# Side-chain requirements for a nanobody against a Saccharopolyspora DUF86 protein

The target was a DUF86 domain-containing protein from Saccharopolyspora, and the sequence used may represent just one domain of it. The binding site lay on two helical stretches and the loop between them, where acidic and hydrophobic side chains sit close together.

Target sequence: MLIVAEEGTALDSIDVSAPLRAMVRYGEMALEITPADRADLDSEIDEAALAQCLIIMGDAGKALPASFREENEHIPWTDMIELRDRLRHRYWETTAGLLWREAQAIPRLLPQIRAILGSVESR

Starting nanobody sequence: QVQLVESGGGLVQPGGSLRLSCAASRSLFSFSVLGWYRQAPGKERESVASHYTNGLAMYADSVKGRFTISRDNAKNTVYLQMNSLKPEDTAVYYCTTRDRETKRLSWGQGTQVTVSS

Predicted starting complex, target first:
């Protein structure tokens, strides 16, 4: 009788792929919306779309188990979640400049999230 | 180096409809954002509609439910269907695109829409 012990209790049974896919999808959209120059983010429509992308990324980060985030500390989870809280709850502090500056982190962030997602999905 | 050519503007009565077209000199897949702006006499240019690569379309509050942005990738053409037109919609309408790689915004020459009885 072959017994294979898989340590992967509640953490391993949680589907982390869906939040990670959402981060990739909306991070990619945020990059597509964000102009090269801050001054060119001058469409209220594009500002709203970018804010929504950043909120969804933070929501996805919040949906991940805390242990999963601890295992992947190279991702600034807390910063993402705090930004989401700010954009949802302190809208009067939201400017095009803030959104543009926050989007500048995404080019570095996305490859790291894709790598985590690829590792999760290859199992 | 993208050329954007708008057409379909004109004079229409209140409650009428127009469809604006914008022919691009390159594949629409080379752009991350497709959009329409307008500028009325004596007013600042304002965004009207945007279409993103994931299929999302978003609109200014003043045109929601009346205007629809769409695209025909085979013809490299962006459309703005304008229904239930009001005198307040009178403006020069500009097609815009954002280059996916450079992130630069390009503008067409504009087409005049006049809503008058």
């Amino acid at each position: 009788m072959l017994i294979v012990a898989e340590e992967g209790t509640a953490l391993d049974s949680i589907d982390v792929s869906a939040p990670l896919r959402a981060m990739v999808r909306y991070g990619e959209m945020a990059l597509e919306i964000t102009p090269a120059d801050r001054a060119d983010l001058d469409s209220e429509i594009d500002e709203a779309a970018l804010a929504q992308c950043l909120i969804i990324m933070g929501d996805a980060g919040k949906a991940l188990p805390a242990s999963f985030r601890e295992e992947n500390e190279h991702i600034p989870w807390t910063d993402m979640i705090e930004l989401r809280d700010r954009l949802r709850h302190r809208y009067w502090e939201t400017t095009a400049g803030l959104l543009w500056r926050e989007a500048q982190a995404i080019p570095r962030l996305l490859p790291q999230i894709r790598a985590i997602l690829g590792s999760v999905e290859s199992r | 180096q993208v050329q954007l050519v708008e057409s379909g503007g004109g004079l229409v009565q209140p409650g009428g409809s127009l469809r604006l077209s914008c022919a691009a000199s390159r594949s629409l897949f080379s752009f991350s954002v497709l959009g329409w702006y307008r500028q009325a006499p004596g007013k600042e240019r304002e965004s009207v509609a945007s279409h993103y690569t994931n299929g999302l379309a978003m609109y200014a509050d003043s045109v929601k439910g009346r205007f629809t942005i769409s695209r025909d990738n085979a013809k490299n053409t962006v459309y703005l269907q304008m229904n239930s037109l009001k005198p307040e919609d009178t403006a020069v309408y500009y097609c815009t695109t954002r280059d996916r790689e450079t992130k630069r915004l390009s503008w067409g020459q504009g087409t005049q829409v006049t809503v008058s009885s």

The site ran from Met29 to Ala49 of the target, with the loop spanning Thr34 to Ser43. Residues are numbered sequentially along each chain, not by an antibody scheme. Every replacement was made in the nanobody, and each trial was built on and compared with the running best. All structures and changes in binding were computed, with none measured.

## Trial 1: Tyr52Leu and Lys103Ser

In CDR2, Tyr52 lay against the target's Met29, Ile33 and Ala49 and hydrogen-bonded to Asp46. In CDR3, Lys103 bonded to the backbone of target Leu31 and rested on Pro35 and Ala36. Replacing them with leucine and serine was predicted to be strongly deleterious, and no reliable complex emerged. Leucine cannot make the tyrosine's hydrogen bond and serine lacks the lysine's reach, so either could have been responsible.

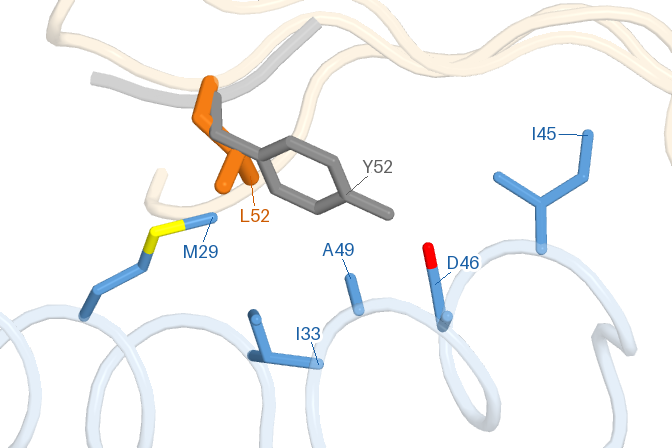
Tyr52Leu overlaid on the earlier pose near target Met29, Ile33 and Asp46, with the old side chain gray, the new one orange and the target blue. Throughout, dashed lines are the polar contacts of just the one model drawn; the text counts only contacts that most of the models share.

## Trial 2: Tyr59Ile

Tyr59 in CDR2 only grazed the target's Ile45. With isoleucine there, computed binding went down. The new side chain was just as peripheral, although neighbouring Met58 of the nanobody gained contact with Ile45. These contacts did not explain the decline.

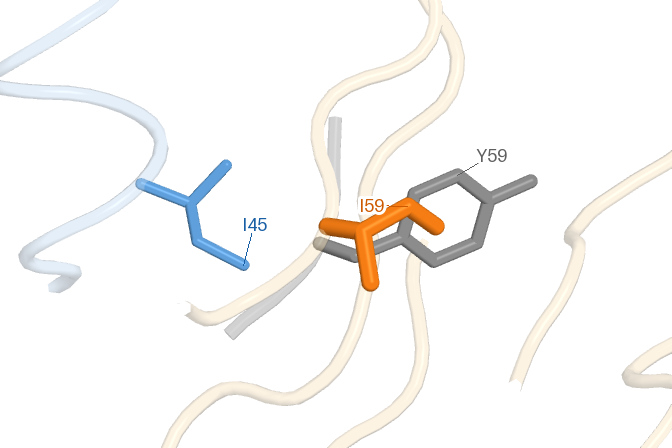
Tyr59Ile beside target Ile45.

## Trial 3: Tyr52His

Histidine alone replaced Tyr52, the ring that joined the target's Met29, Ile33 and Ala49 to Asp46. Computed binding fell steeply, and the nanobody could not be placed with confidence. Histidine is aromatic and can donate a hydrogen bond, but it is shorter and more polar. It probably could not both cover the hydrophobic patch and reach the aspartate.

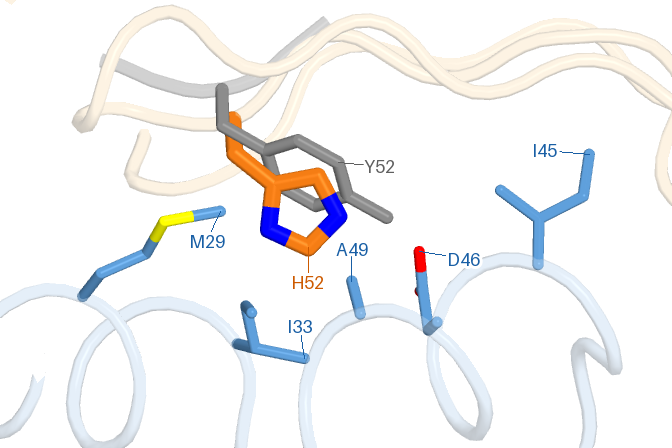
Tyr52His overlaid on the earlier pose among target Met29, Ile33, Asp46 and Ala49.

## Trial 4: Ser50Thr and Tyr52Trp

Ser50 and Tyr52, both in CDR2, each hydrogen-bonded to target Asp46, and the tyrosine also covered the hydrophobic patch. Enlarging them to threonine and tryptophan was predicted to be highly deleterious, leaving no dependable pose. Both new residues can still donate a hydrogen bond, which suggested that shape mattered here, although their effects could not be separated.

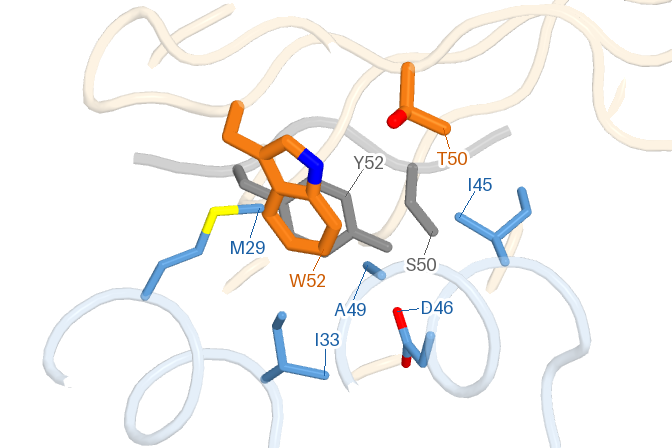
Tyr52Trp and Ser50Thr near target Met29, Ile33 and Asp46.

## Trial 5: Val33His and Ser50Pro

Val33 in CDR1 brushed the target's Glu32, Ile33 and Asp46, while Ser50 bonded to Asp46. With histidine and proline in their places, computed binding dropped sharply and the complex was poorly defined. Proline removes the hydroxyl and may distort the strand, while histidine may have crowded the interface.

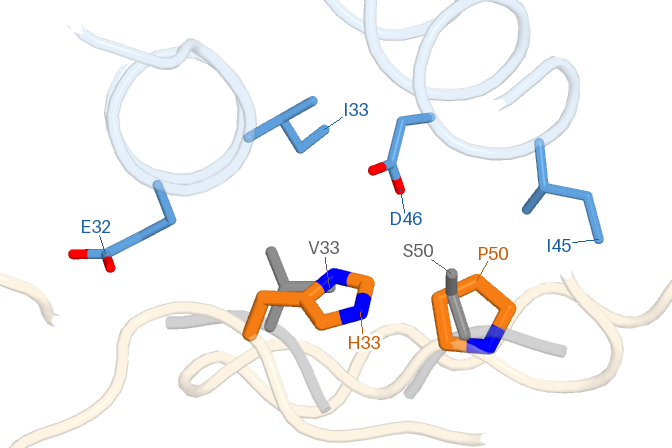
Ser50Pro and Val33His near target Glu32, Ile33 and Asp46.

## Trial 6: Asn54Phe and Lys103Val

Asn54 in CDR2 rested on target Met29, and Lys103 ran past Pro35 and Ala36 to the backbone of Leu31. This pair of hydrophobic replacements was predicted to be severely deleterious. No trustworthy pose was available to inspect. Valine could not have kept the lysine's side-chain hydrogen bond, but the bulky phenylalanine may also have contributed.

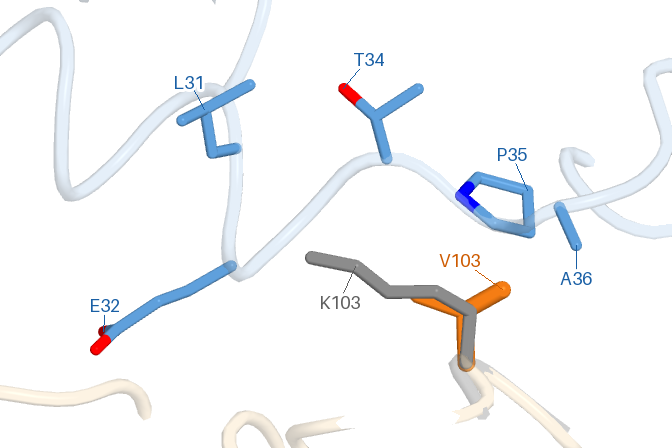
Lys103Val overlaid on the earlier pose beside target Leu31, Pro35 and Ala36.

## Trial 7: Tyr59Ser

Serine replaced Tyr59, removing a ring that had only marginal contact with target Ile45. The change was predicted to be neutral, and the starting design remained the running best. Serine likewise skimmed Ile45. The ring therefore seemed dispensable, and the earlier result with isoleucine may have reflected that residue's branched, hydrophobic character.

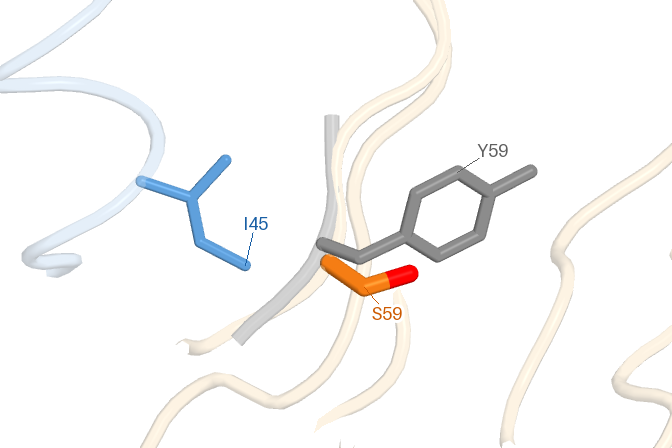
Tyr59Ser beside target Ile45.

## Trial 8: Ser32Thr and Leu105Lys

Ser32 in CDR1 lay against target Glu32 and bonded to its backbone, whereas Leu105 in CDR3 had no persistent target contact. Threonine and lysine together were predicted to be strongly beneficial, and both were carried forward.

Thr32 kept the serine's contacts. Lys105 formed a salt bridge with target Asp42 and a hydrogen bond to the backbone of Asp40, and the nanobody's framework Tyr37 now packed against Asp42. A positive charge reaching the acidic loop was a plausible explanation, though neither replacement was tested alone.

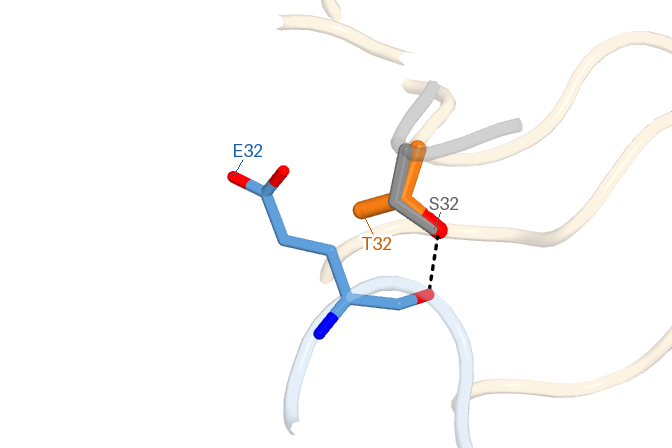
Ser32Thr beside target Glu32.

## Trial 9: Val33Ile and Met58Leu

Val33 made only glancing contact with the target's Glu32, Ile33 and Asp46, and Met58 in CDR2 sat on Ala49. With isoleucine and leucine, computed binding went up, and this variant became the running best.

The nanobody's Ile33 now packed against the target's Ile33, and Leu58 lay on target Ile45. In CDR3, Arg104 gained a salt bridge to target Asp37, while Arg98 lost its bridge to Asp46. Closer hydrophobic fit may have produced the gain, but the credit could not be divided.

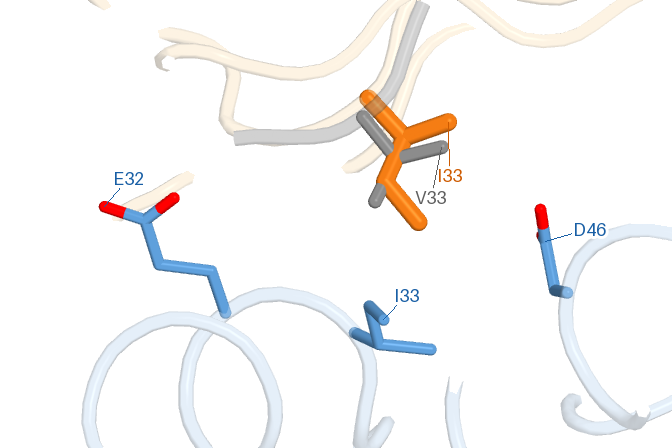
Val33Ile near target Glu32, Ile33 and Asp46.

## Trial 10: Ile33Phe and Tyr52Asn

The nanobody's Ile33 and Tyr52 both touched target Ile33, and the tyrosine also met Met29 and bonded to Asp46. Introducing phenylalanine and asparagine sent computed binding far down, without a credible pose. Asparagine presumably lacked the tyrosine's reach and hydrophobic surface, and phenylalanine may have been too large for its space.

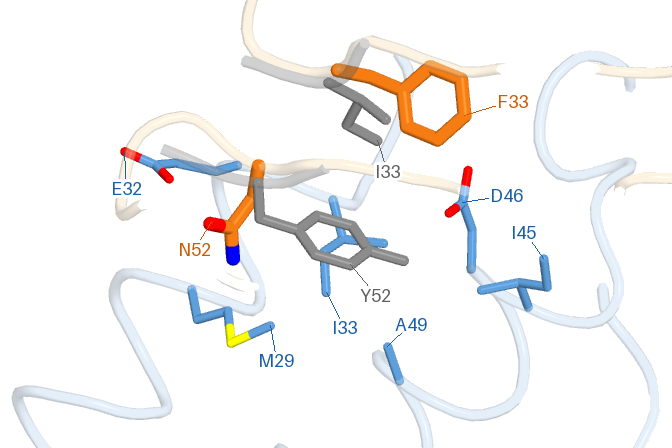
Tyr52Asn and Ile33Phe overlaid on the earlier pose near target Met29, Ile33 and Asp46.

## Trial 11: Arg98Leu

In the running best, Arg98 of CDR3 lay on target Pro35 and hydrogen-bonded to the backbone of target Ile33. Its replacement by leucine was predicted to be beneficial and was retained.

Leu98 gave up the hydrogen bond but stayed on Pro35. Nearby, Lys103 gained a backbone-to-backbone hydrogen bond with target Ala36, and Lys105 packed against Asp40. The arginine had already lost its salt bridge, so a compact nonpolar residue may have suited the proline better and let CDR3 settle against the loop.

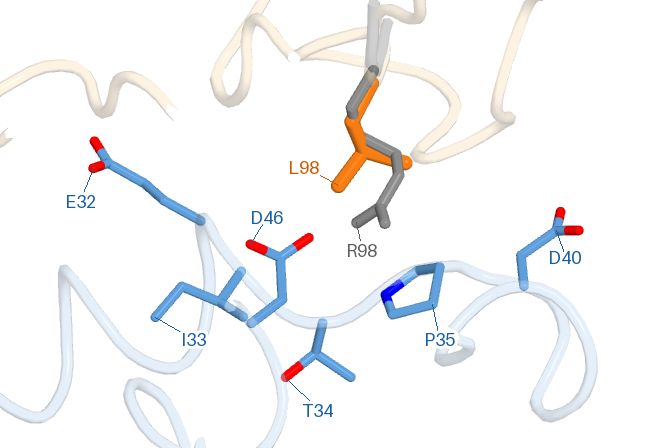
Arg98Leu near target Ile33, Pro35 and Asp40.

## Trial 12: Thr32Arg and Leu98Trp

Thr32 touched target Glu32 and bonded to its backbone, and Leu98 covered Pro35. The larger arginine and tryptophan were predicted to be markedly deleterious.

Arg32 formed a salt bridge with target Glu32 and bonded to the backbone of Leu31 instead. Trp98 stayed on Pro35, and Leu56 gained contact with target Met29. However, Lys103 lost its hydrogen bonds to both Leu31 and Ala36. Added bulk at either position may have displaced CDR3, at a cost the new salt bridge did not repay.

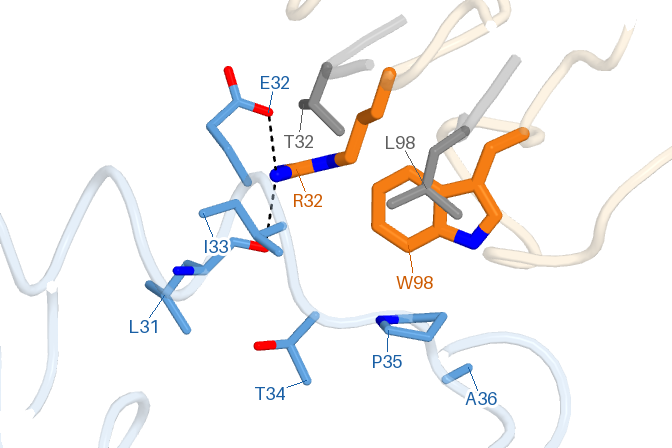
Leu98Trp and Thr32Arg near target Leu31, Glu32 and Pro35.

## Trial 13: Asn54Met and Lys105Arg

Asn54 by now scarcely reached target Met29, while Lys105 packed on Asp40, bonded to its backbone and paired with Asp42. Computed binding went down when they became methionine and arginine.

Met54 found no lasting contact. Arg105 still touched Asp40, but lost the backbone bond and paired with Asp46 in place of Asp42. Positive charge alone may therefore have been insufficient here, although an effect of the methionine could not be excluded.

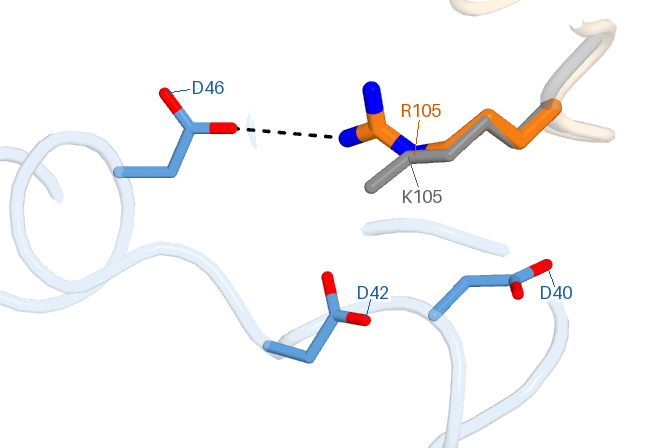
Lys105Arg among target Asp40, Asp42 and Asp46.

## Trial 14: Thr32Gly and Ser50Phe

Both old residues carried hydroxyl groups, with Thr32 bonding to the backbone of target Glu32 and Ser50 to Asp46. Exchanging them for glycine and phenylalanine was predicted to be very deleterious.

Gly32 was left with little contact, and Phe50 pressed against the target's Ser43, Ile45 and Asp46 without a hydrogen bond. The nanobody's Ile33, Tyr52 and Thr53 gained contacts with target Glu32, but Arg100 lost its salt bridge to that residue and Ser47 its bond to the backbone of target Glu44. The extra packing apparently could not offset the lost polar interactions.

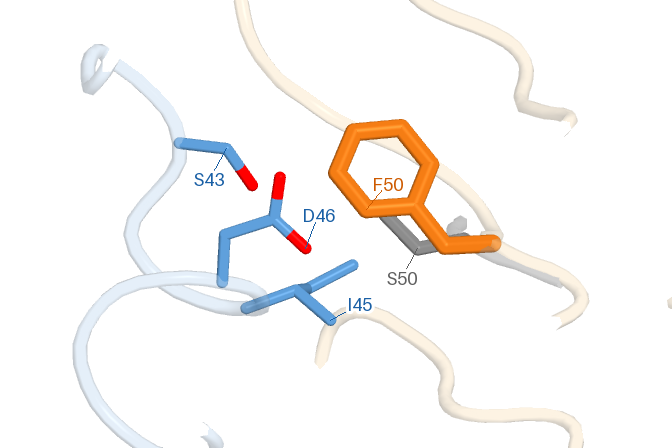
Ser50Phe against target Ser43, Ile45 and Asp46.

## Trial 15: Ser50Tyr and Lys105Gly

Ser50 bonded to target Asp46, and Lys105 held Asp40 and Asp42. With tyrosine and glycine, computed binding declined greatly and the pose was uncertain. Tyrosine carries its hydroxyl much farther out than serine, and glycine offers nothing to the acidic loop, so two anchoring points were probably lost together.

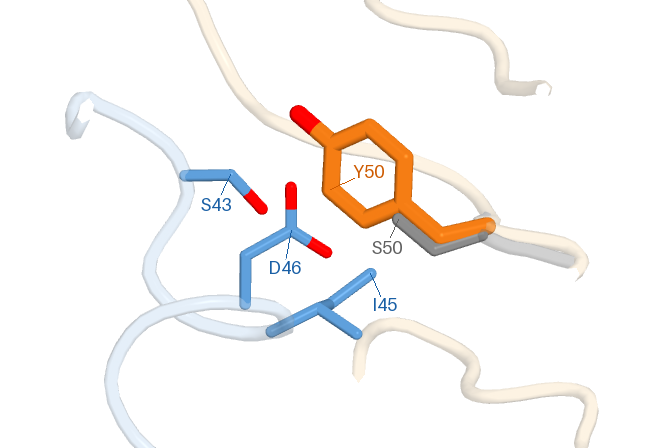
Ser50Tyr overlaid on the earlier pose near target Ser43, Ile45 and Asp46.

## Trial 16: Ile33Arg and Lys103Arg

The nanobody's Ile33 rested on target Ile33, while Lys103 lay along Pro35 and Ala36 and bonded to the backbones of Leu31 and Ala36. Placing arginine at both positions was predicted to be deleterious.

Arg33 traded its hydrophobic partner for a salt bridge with target Asp46. Arg103 kept the Pro35 and Ala36 contacts but lost the Leu31 bond. In the framework, Tyr37 stopped packing on target Ser43, and Ser47 lost its contacts with Glu44 and Ile45. As in trial 12, a new salt bridge seemed not to compensate for the fit it disturbed.

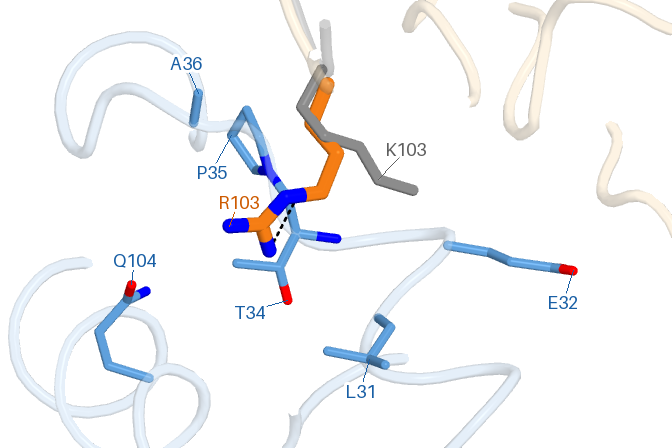
Lys103Arg beside target Leu31, Pro35 and Ala36.

## The best design and the preferences of the site

The best design overall came from trial 11 and carried Ser32Thr, Val33Ile, Met58Leu, Arg98Leu and Leu105Lys. Its interface was modelled with confidence, and its predicted binding was far better than that of the starting nanobody.

Final nanobody sequence: QVQLVESGGGLVQPGGSLRLSCAASRSLFSFTILGWYRQAPGKERESVASHYTNGLALYADSVKGRFTISRDNAKNTVYLQMNSLKPEDTAVYYCTTLDRETKRKSWGQGTQVTVSS

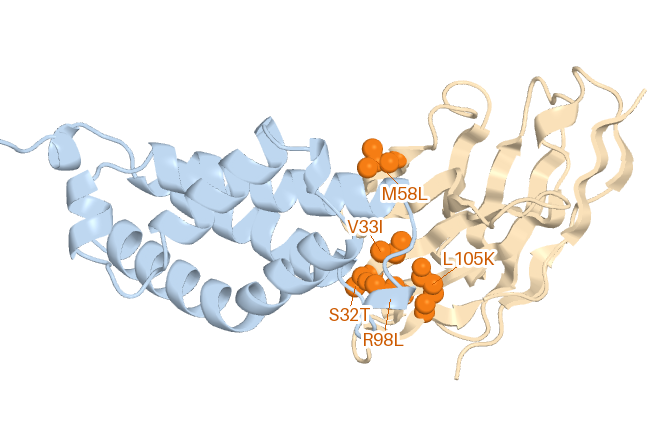
The final complex, with the target pale blue, the nanobody pale orange and the side chains that differ from the start as orange spheres.

At the centre, the predictions favored Tyr52, covering target Met29 and Ile33 while bonding to Asp46, with the small Ser50 as a second partner for that aspartate. Around them, they favored medium-sized aliphatic residues: Ile33 against target Ile33, Leu58 against Ile45 and Leu98 against Pro35. Lysine was preferred at position 103, by the target's Leu31 and Ala36, and at 105, by Asp40 and Asp42. Thr32, together with the unvaried Thr53 and Arg100, engaged target Glu32, while framework Tyr37 and Ser47, also unvaried, met the stretch from Asp42 to Ile45.

The predictions argued against replacing Tyr52 or Ser50, against large side chains at positions 32, 33 and 98, against isoleucine at 59, and against shortening either lysine or exchanging it for arginine. Most of this evidence came from paired replacements, with only positions 52, 59 and 98 tested singly. Although the site was acidic, the predictions favored positive charge only where it preserved the surrounding packing and backbone hydrogen bonds.